# Reading a minibinder interface on an AMP-binding enzyme domain

The surface covered by the binder is a set of strands with hydrophobic side chains, bordered by charged loops and a helix. It belongs to an AMP-binding enzyme C-terminal domain-containing protein from Euteleosteomorpha. The 82-residue minibinder meets it mainly through its first helix, the following loop and its second helix.

Target sequence: MIIRRGENIYPAEIEQFLHTHPKVQEAQVIGVRDERMGEQVCACIRLKEGQDCSREEIRDFCKGQISHFKIPHYVCVCDSYPLTASGRSRRSN

Starting binder: SSLERRAQVLLNLAMQILDGKLEPVDDGFPDDKLDALKIILRNIKNDIEEEKKEGASPEEIARLEKGYALMYERYEKKKAAQ

A model of the two together, with the target as the first chain:
Amino acid sequence: MIIRRGENIYPAEIEQFLHTHPKVQEAQVIGVRDERMGEQVCACIRLKEGQDCSREEIRDFCKGQISHFKIPHYVCVCDSYPLTASGRSRRSN
Amino acid sequence: SSLERRAQVLLNLAMQILDGKLEPVDDGFPDDKLDALKIILRNIKNDIEEEKKEGASPEEIARLEKGYALMYERYEKKKAAQ
Repeated sequence: MIIRRGENIYPAEIEQFLHTHPKVQEAQVIGVRDERMGEQVCACIRLKEGQDCSREEIRDFCKGQISHFKIPHYVCVCDSYPLTASGRSRRSN
Repeated sequence: SSLERRAQVLLNLAMQILDGKLEPVDDGFPDDKLDALKIILRNIKNDIEEEKKEGASPEEIARLEKGYALMYERYEKKKAAQ
């Protein structure tokens, strides 16, 4: 559960919505906490094999479909899984 | 565990920012790359400490701490070059 501006945000709800995107294989949604900045929604998206999709395309997909405060602030688009340790995931390019 | 999964997502996010593949968005979260990395790294550290308290395997903790240390070192290097 993510709390932003006094509202409850449930990562699974956003993940389920993101899975409706035709290019998305898996979506992981988390909150990032800061004492000063509050909690922000972050999404890590794994694309279906051979797909190309920008973080802007993901955010645009959310606009008008879910409440603005639920739209992920950070979107990380990944083309390889699983990530186990930083700096060792496979990357296209 | 969910904390392990969360920490792994944050490590990937930090790595992509450090690799220049992501820029912070300008909508109320720090748009400065170093400020964003600082916040993300703090969240990773807190998640690792909570994993320890929940009795996660030593192998998983060591893997997460190695990833954190690598990203923290890269962050410090980038900060010093600023």

All structures here are predictions, and each effect on binding is computed from them rather than measured. Substitutions are always in the binder, and each mutant is built from and compared with the best design so far, called the incumbent.

## Val9Lys/Leu10Phe/Asp27Leu

Q: What happens when two first-helix residues grow and a loop aspartate turns hydrophobic?

A: The mutant ties in silico and is set aside. Lys9 hydrogen-bonds to target Gln28 and keeps valine's contact with Cys44, but not Ile30. Phe10 reaches target Val32 as well as Ile30. Leu27 gives up a salt bridge to target Arg59 and a hydrogen bond to His73, instead touching Tyr81 and pairing backbones with Val75. The binder shifts, and gains and losses may cancel.

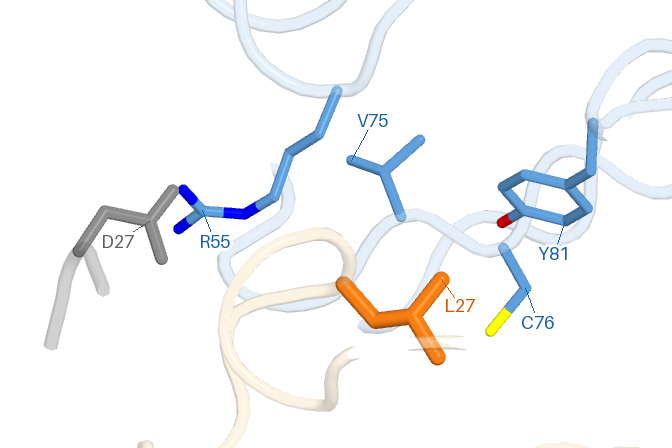
Asp27Leu near target Arg55, Val75, Cys76 and Tyr81, with the old binder laid onto the new pose (old side chain gray, new orange, target residues blue). Only one of the repeated predictions is pictured each time, with dashes for its possible hydrogen bonds; the discussion ignores those that don't recur across predictions.

## Val25Thr

Q: Does a hydroxyl at loop position 25 make a difference?

A: Performance in silico is about level, so valine stays. Threonine exchanges contact with target His73 for a hydrogen bond to Arg55. Elsewhere, binder Arg42 loses its salt bridge to target Asp34, which may help offset the new bond.

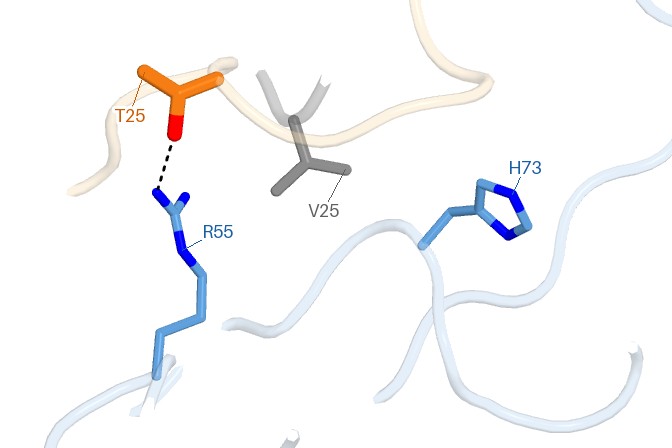
Val25Thr with target Arg55 and His73.

## Phe29Asp

Q: How does an acid fare in place of the loop's phenylalanine?

A: It outperforms in silico and becomes the incumbent. Phe29 lay against target Val32, Gln40, His73 and Tyr74, whereas Asp29 has no steady partner in this model. The binder repositions and sheds other contacts too. The contacts do not explain the gain, though removing the ring may allow a better overall fit.

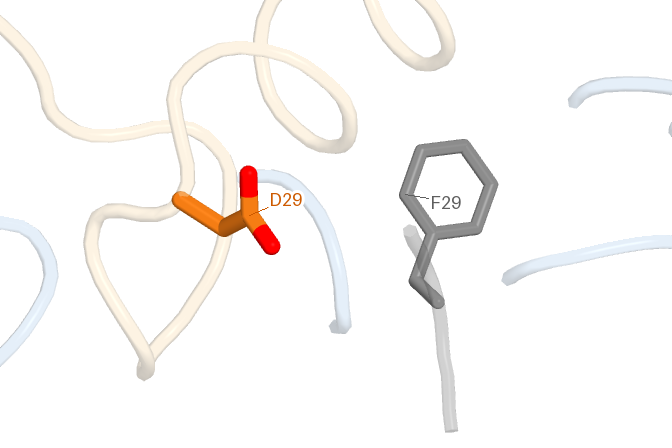
Phe29Asp, with the old binder laid onto the new pose and no target residue close enough to draw.

## Leu22Ala

Q: What follows from trimming loop residue Leu22 to alanine?

A: The mutant underperforms in silico, and leucine is kept. Leu22 only grazed target Arg55 and Val75. In the shifted pose, Ala22 touches target Cys76 and binder Ala36 meets target Tyr74, so lost contact is no obvious explanation.

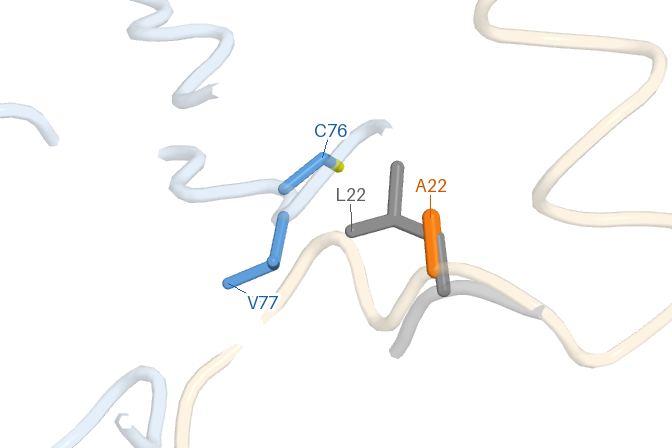
Leu22Ala with target Cys76 and Val77, the old binder laid onto the new pose.

## Val9Ile/Asp31Lys

Q: What comes of a slightly larger residue at helix position 9 and a charge reversal in the loop?

A: Together they outperform in silico, and both are carried forward. Ile9 keeps valine's contacts with target Ile30 and Cys44 and also reaches Gln28, plausibly filling this patch more completely. Neither aspartate nor lysine at binder position 31 has a steady partner here. A longer-range charge effect remains possible, so the credit cannot be assigned.

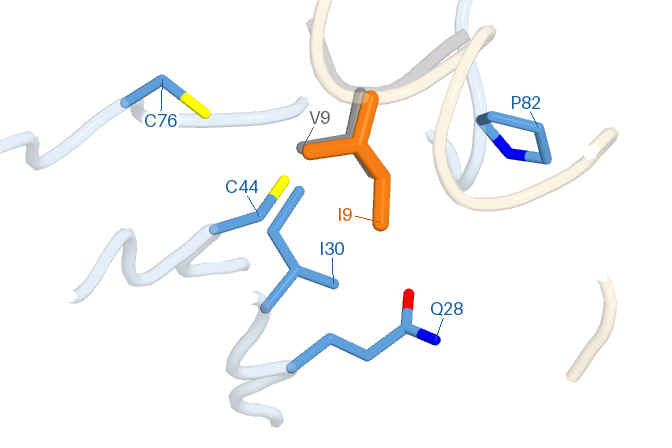
Val9Ile with target Gln28, Ile30, Cys44, Cys76 and Pro82.

## Ile9Tyr/Asn43Leu

Q: How does the interface respond to a ring at position 9 and a leucine in the second helix?

A: This mutant underperforms badly in silico and is dropped. No reliable binding arrangement emerges. Tyrosine may be too bulky for isoleucine's place against target Gln28, Ile30 and Cys44. Asn43 lay along target Val32 and Arg33 and hydrogen-bonded to the Arg33 backbone, which a leucine side chain cannot do. Either substitution could be responsible.

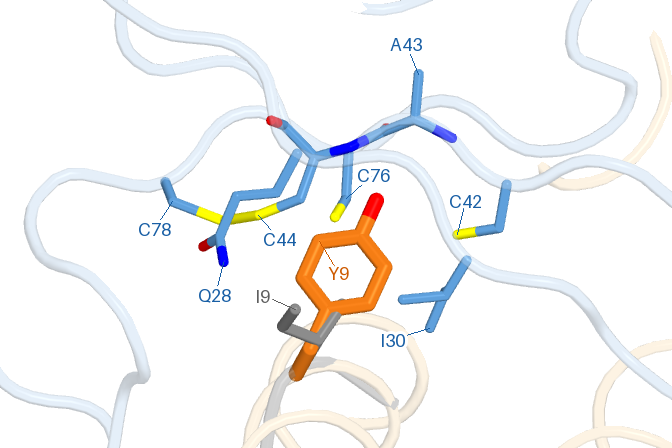
Ile9Tyr laid onto the earlier pose, near target Gln28, Ile30, Cys44 and Cys76.

## Arg5Phe/Leu13Phe

Q: What do two phenylalanines on the first helix do?

A: They leave performance in silico roughly unchanged and are not adopted. Phe5 retains arginine's contact with target Gln28 and adds Tyr81 and Arg90. Phe13 adds target Cys42 to leucine's Tyr74 and Cys76. Both rings seem to fit, but touching more residues brings no clear predicted benefit.

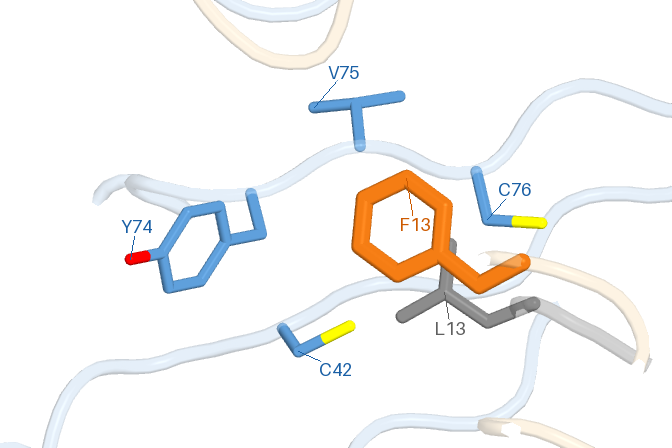
Leu13Phe with target Cys42, Tyr74, Val75 and Cys76.

## Met15Thr/Val25Gln/Asn43His

Q: What if the first helix, loop and second helix each receive a different polar residue?

A: The combination underperforms by a wide margin in silico and is discarded, with no dependable placement on the target. Met15 had no steady partner, and Val25 only brushed target Arg55. Suspicion therefore falls on His43, whose ring may not reproduce asparagine's bond to the target Arg33 backbone, although threonine could also weaken the first helix.

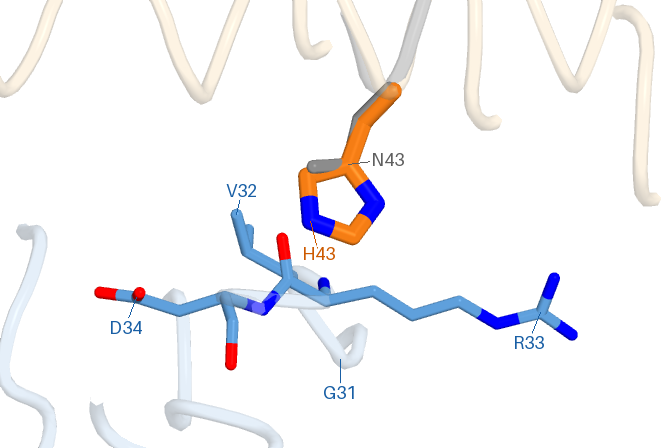
Asn43His laid onto the earlier pose, beside target Gly31, Val32, Arg33 and Asp34.

## Gln8Leu/Gln16Gly

Q: How much do these two first-helix glutamines matter?

A: Replacing them yields a mutant that underperforms heavily in silico, so both stay. Gln8 was marginally in contact with target Pro82, while Gln16 hydrogen-bonded to the target Val77 backbone. The binder moves, and neither replacement holds a steady contact. Losing that bond and placing flexible glycine in a helix are both plausible costs.

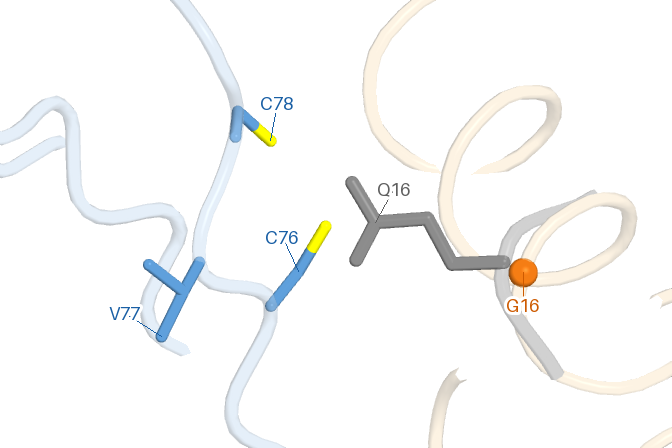
Gln16Gly with target Cys76, Val77 and Cys78.

## Arg5Phe/Ile9Glu

Q: What happens when Phe5 is paired with an acid at position 9?

A: In silico the pair underperforms severely and is rejected. The binder finds no convincing position. Phe5, replacing arginine beside target Gln28, was tolerated in another mutant, which points toward Glu9. Its carboxylate probably suits the patch at target Ile30 and Cys44 poorly. Lysine was tolerated there earlier, perhaps because its longer chain offers hydrophobic contact while its tip reaches Gln28.

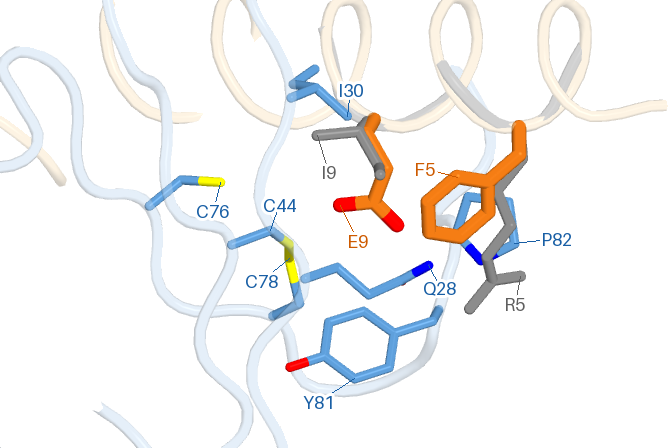
Arg5Phe/Ile9Glu laid onto the earlier pose, near target Gln28, Ile30, Cys44 and Tyr81.

## Arg6Gln/Leu13Glu

Q: How does the first helix fare with glutamine at 6 and glutamate at 13?

A: It underperforms greatly in silico, and the incumbent stands. The predicted complex is too uncertain to read. Arg6 had touched target Ile30 and hydrogen-bonded to the Gly31 backbone, which shorter glutamine may not reach. Glu13 puts a charge where leucine met target Tyr74 and Cys76, a likely penalty, though the two effects are not separated.

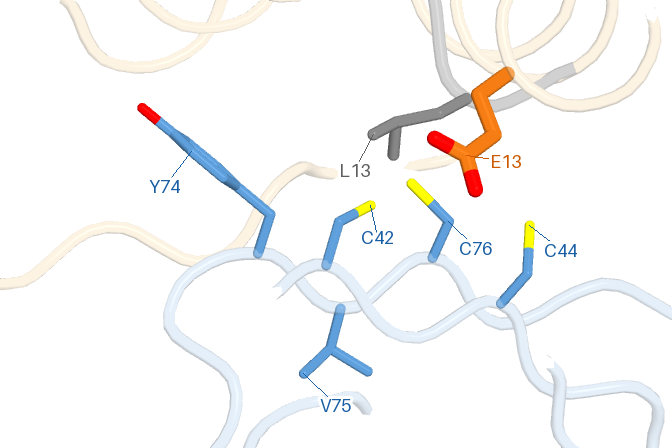
Leu13Glu with target Cys42, Cys44, Tyr74, Val75 and Cys76.

## Asn12Leu/Glu23Asp

Q: What results from a hydrophobic residue at helix position 12 and a shorter acid in the loop?

A: The mutant outperforms in silico and takes over as incumbent. Asn12 only skimmed target Cys76 and Cys78, whereas Leu12 rests against Cys78. Asp23, like glutamate, makes only slight contact with target Arg55. Extending the helix's hydrophobic face is the likelier explanation, but leucine is not tested alone.

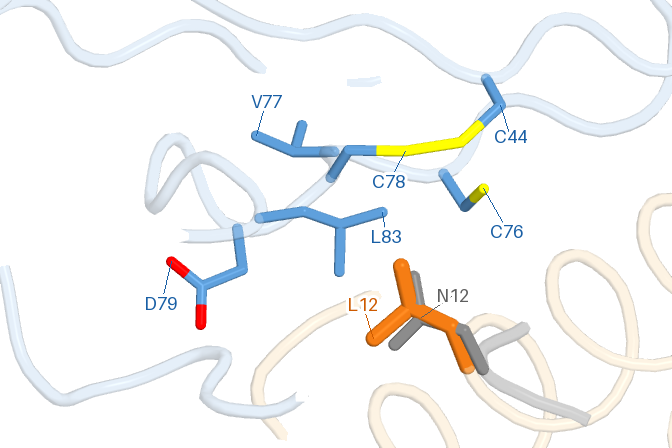
Asn12Leu with target Cys44, Cys76, Cys78 and Leu83.

## Asn43Tyr

Q: What does tyrosine at position 43 do on its own?

A: It underperforms drastically in silico, and asparagine remains. With the complex no longer reliably placed, this single substitution shows how sensitive the position is. Asparagine's compact amide probably fits beside target Val32 and bonds to the Arg33 backbone in a way that a long aromatic side chain cannot.

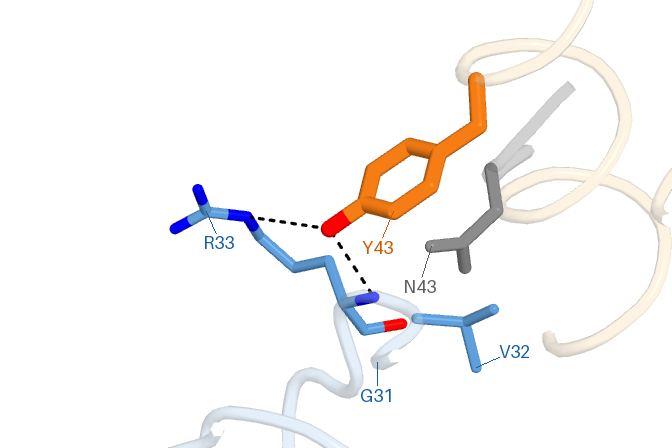
Asn43Tyr with target Gly31, Val32 and Arg33.

## Gln16Met/Ala36Gly

Q: What is the effect of methionine in the first helix and glycine in the second?

A: The pair underperforms in silico and is not kept. Met16 touches target Cys76 but forfeits glutamine's hydrogen bond to the Val77 backbone. Position 36 just grazes target Tyr74 before and after. The missing bond may be the cost, or glycine may loosen the second helix.

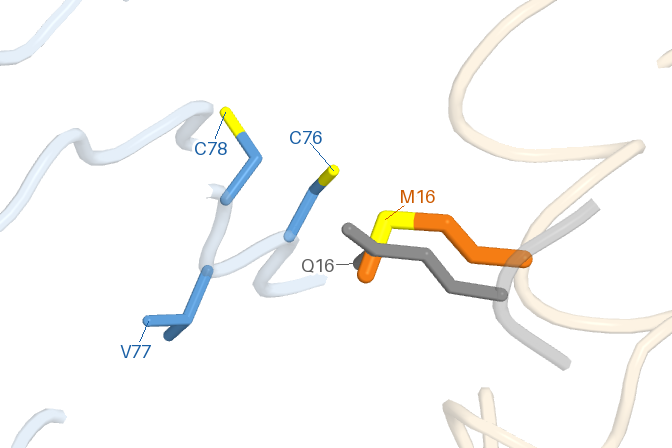
Gln16Met with target Cys76, Val77 and Cys78.

## Asp19Asn/Leu22Ala/Gly28Asp

Q: How does Leu22Ala fare alongside an amide at the end of the first helix and a new loop acid?

A: This trio outperforms in silico, and all three substitutions enter the incumbent. Gly28 had no steady partner, but Asp28 forms a salt bridge with target Arg4 and a backbone hydrogen bond with Arg36. Ala22 largely gives up leucine's contacts with target Val75 and Cys76, and position 19 still has no steady partner.

As the pose shifts, binder Asp23 gains a backbone hydrogen bond to target Arg55, while binder Asp26 loses its salt bridge there. Because Leu22Ala alone underperformed earlier, Asp28 is the more plausible contributor, although the background has also changed.

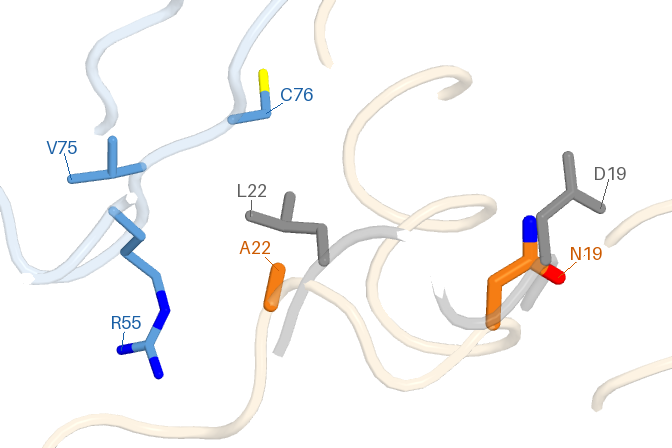
Leu22Ala and Asp19Asn with target Arg55, Val75 and Cys76.

## Asp28Tyr/Asn43Trp

Q: What do large aromatics do at loop position 28 and helix position 43?

A: They underperform by far in silico and are discarded, leaving no trustworthy model of the complex. Tyrosine cannot keep the salt bridge to target Arg4. Tryptophan, replacing asparagine beside target Val32 and Arg33, probably meets the same difficulty as Tyr43.

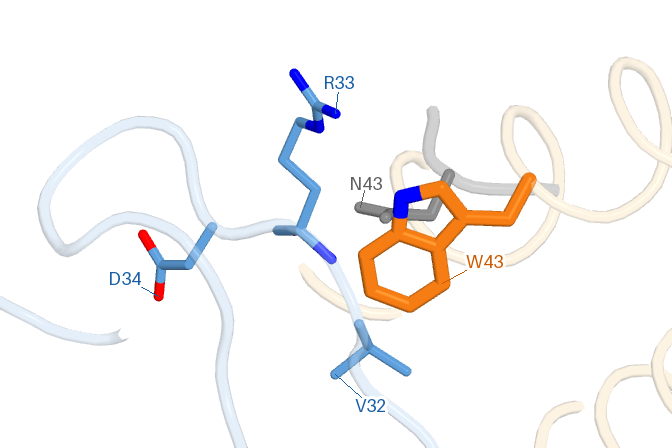
Asn43Trp with target Val32, Arg33 and Asp34.

## Ala22Ser/Asp29Glu/Asn43Gly

Q: What about a hydroxyl at 22, a longer acid at 29 and no side chain at 43?

A: The mutant underperforms sharply in silico, so the incumbent holds. Ser22 makes closer contact with target Arg55, but the binder shifts and Glu29 and Gly43 lack steady partners. In the incumbent, Asp29 now forms a salt bridge with target Arg36, hydrogen-bonds to Gln40 and touches Met37 and His73, despite the like charge of Asp34 nearby.

Salt bridges from binder Asp28 to target Arg4 and from binder Lys31 to target Asp34 also disappear. Gly43 cannot supply asparagine's amide, suggesting that bulk is not the only hazard there, though Glu29 may share the blame.

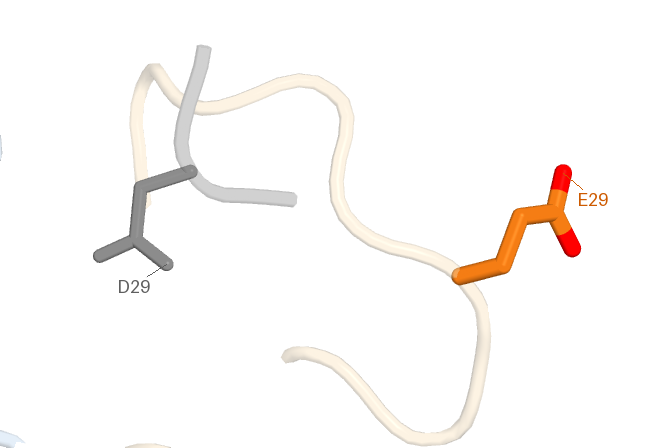
Asp29Glu, with the old binder laid onto the new pose and no target residue close enough to draw.

## What this target wants from a binder

The best design carries Val9Ile/Asn12Leu/Asp19Asn/Leu22Ala/Glu23Asp/Gly28Asp/Phe29Asp/Asp31Lys. It far outperforms the starting binder in silico, with a confidently predicted interface.

Final binder: SSLERRAQILLLLAMQILNGKADPVDDDDPKDKLDALKIILRNIKNDIEEEKKEGASPEEIARLEKGYALMYERYEKKKAAQ

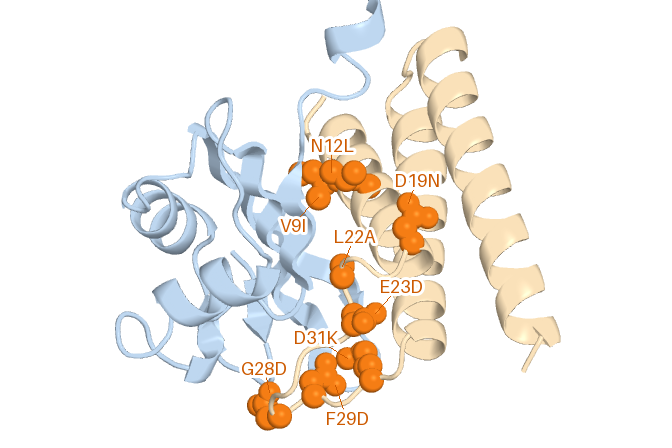
The whole final complex, with the target pale blue, the binder pale orange and side chains that differ from the start as orange spheres.

The predictions favor a hydrophobic first-helix face, with binder Ile9, Leu10, Leu12 and Leu13 covering target Ile30, Cys44, Tyr74, Cys76 and Cys78. Around it, they favor polar side chains that reach the target's backbone: binder Arg6 to target Gly31, Gln16 to Val77 and especially Asn43 to Arg33. Every mutant that replaces Asn43 fares far worse, although only tyrosine is tested alone.

In the loop, the predictions favor charges that complement the target's rim, with binder Asp28 meeting target Arg4, Asp29 meeting Arg36 and Lys31 meeting Asp34. Of these, only Asp29 improves the design as a lone substitution, and it does so before its salt bridge appears.

Judging largely from combined substitutions, the predictions argue against acids at binder positions 9 and 13, tyrosine at 9, glycine in the contacting helices, and giving up the amide at 16 or 43.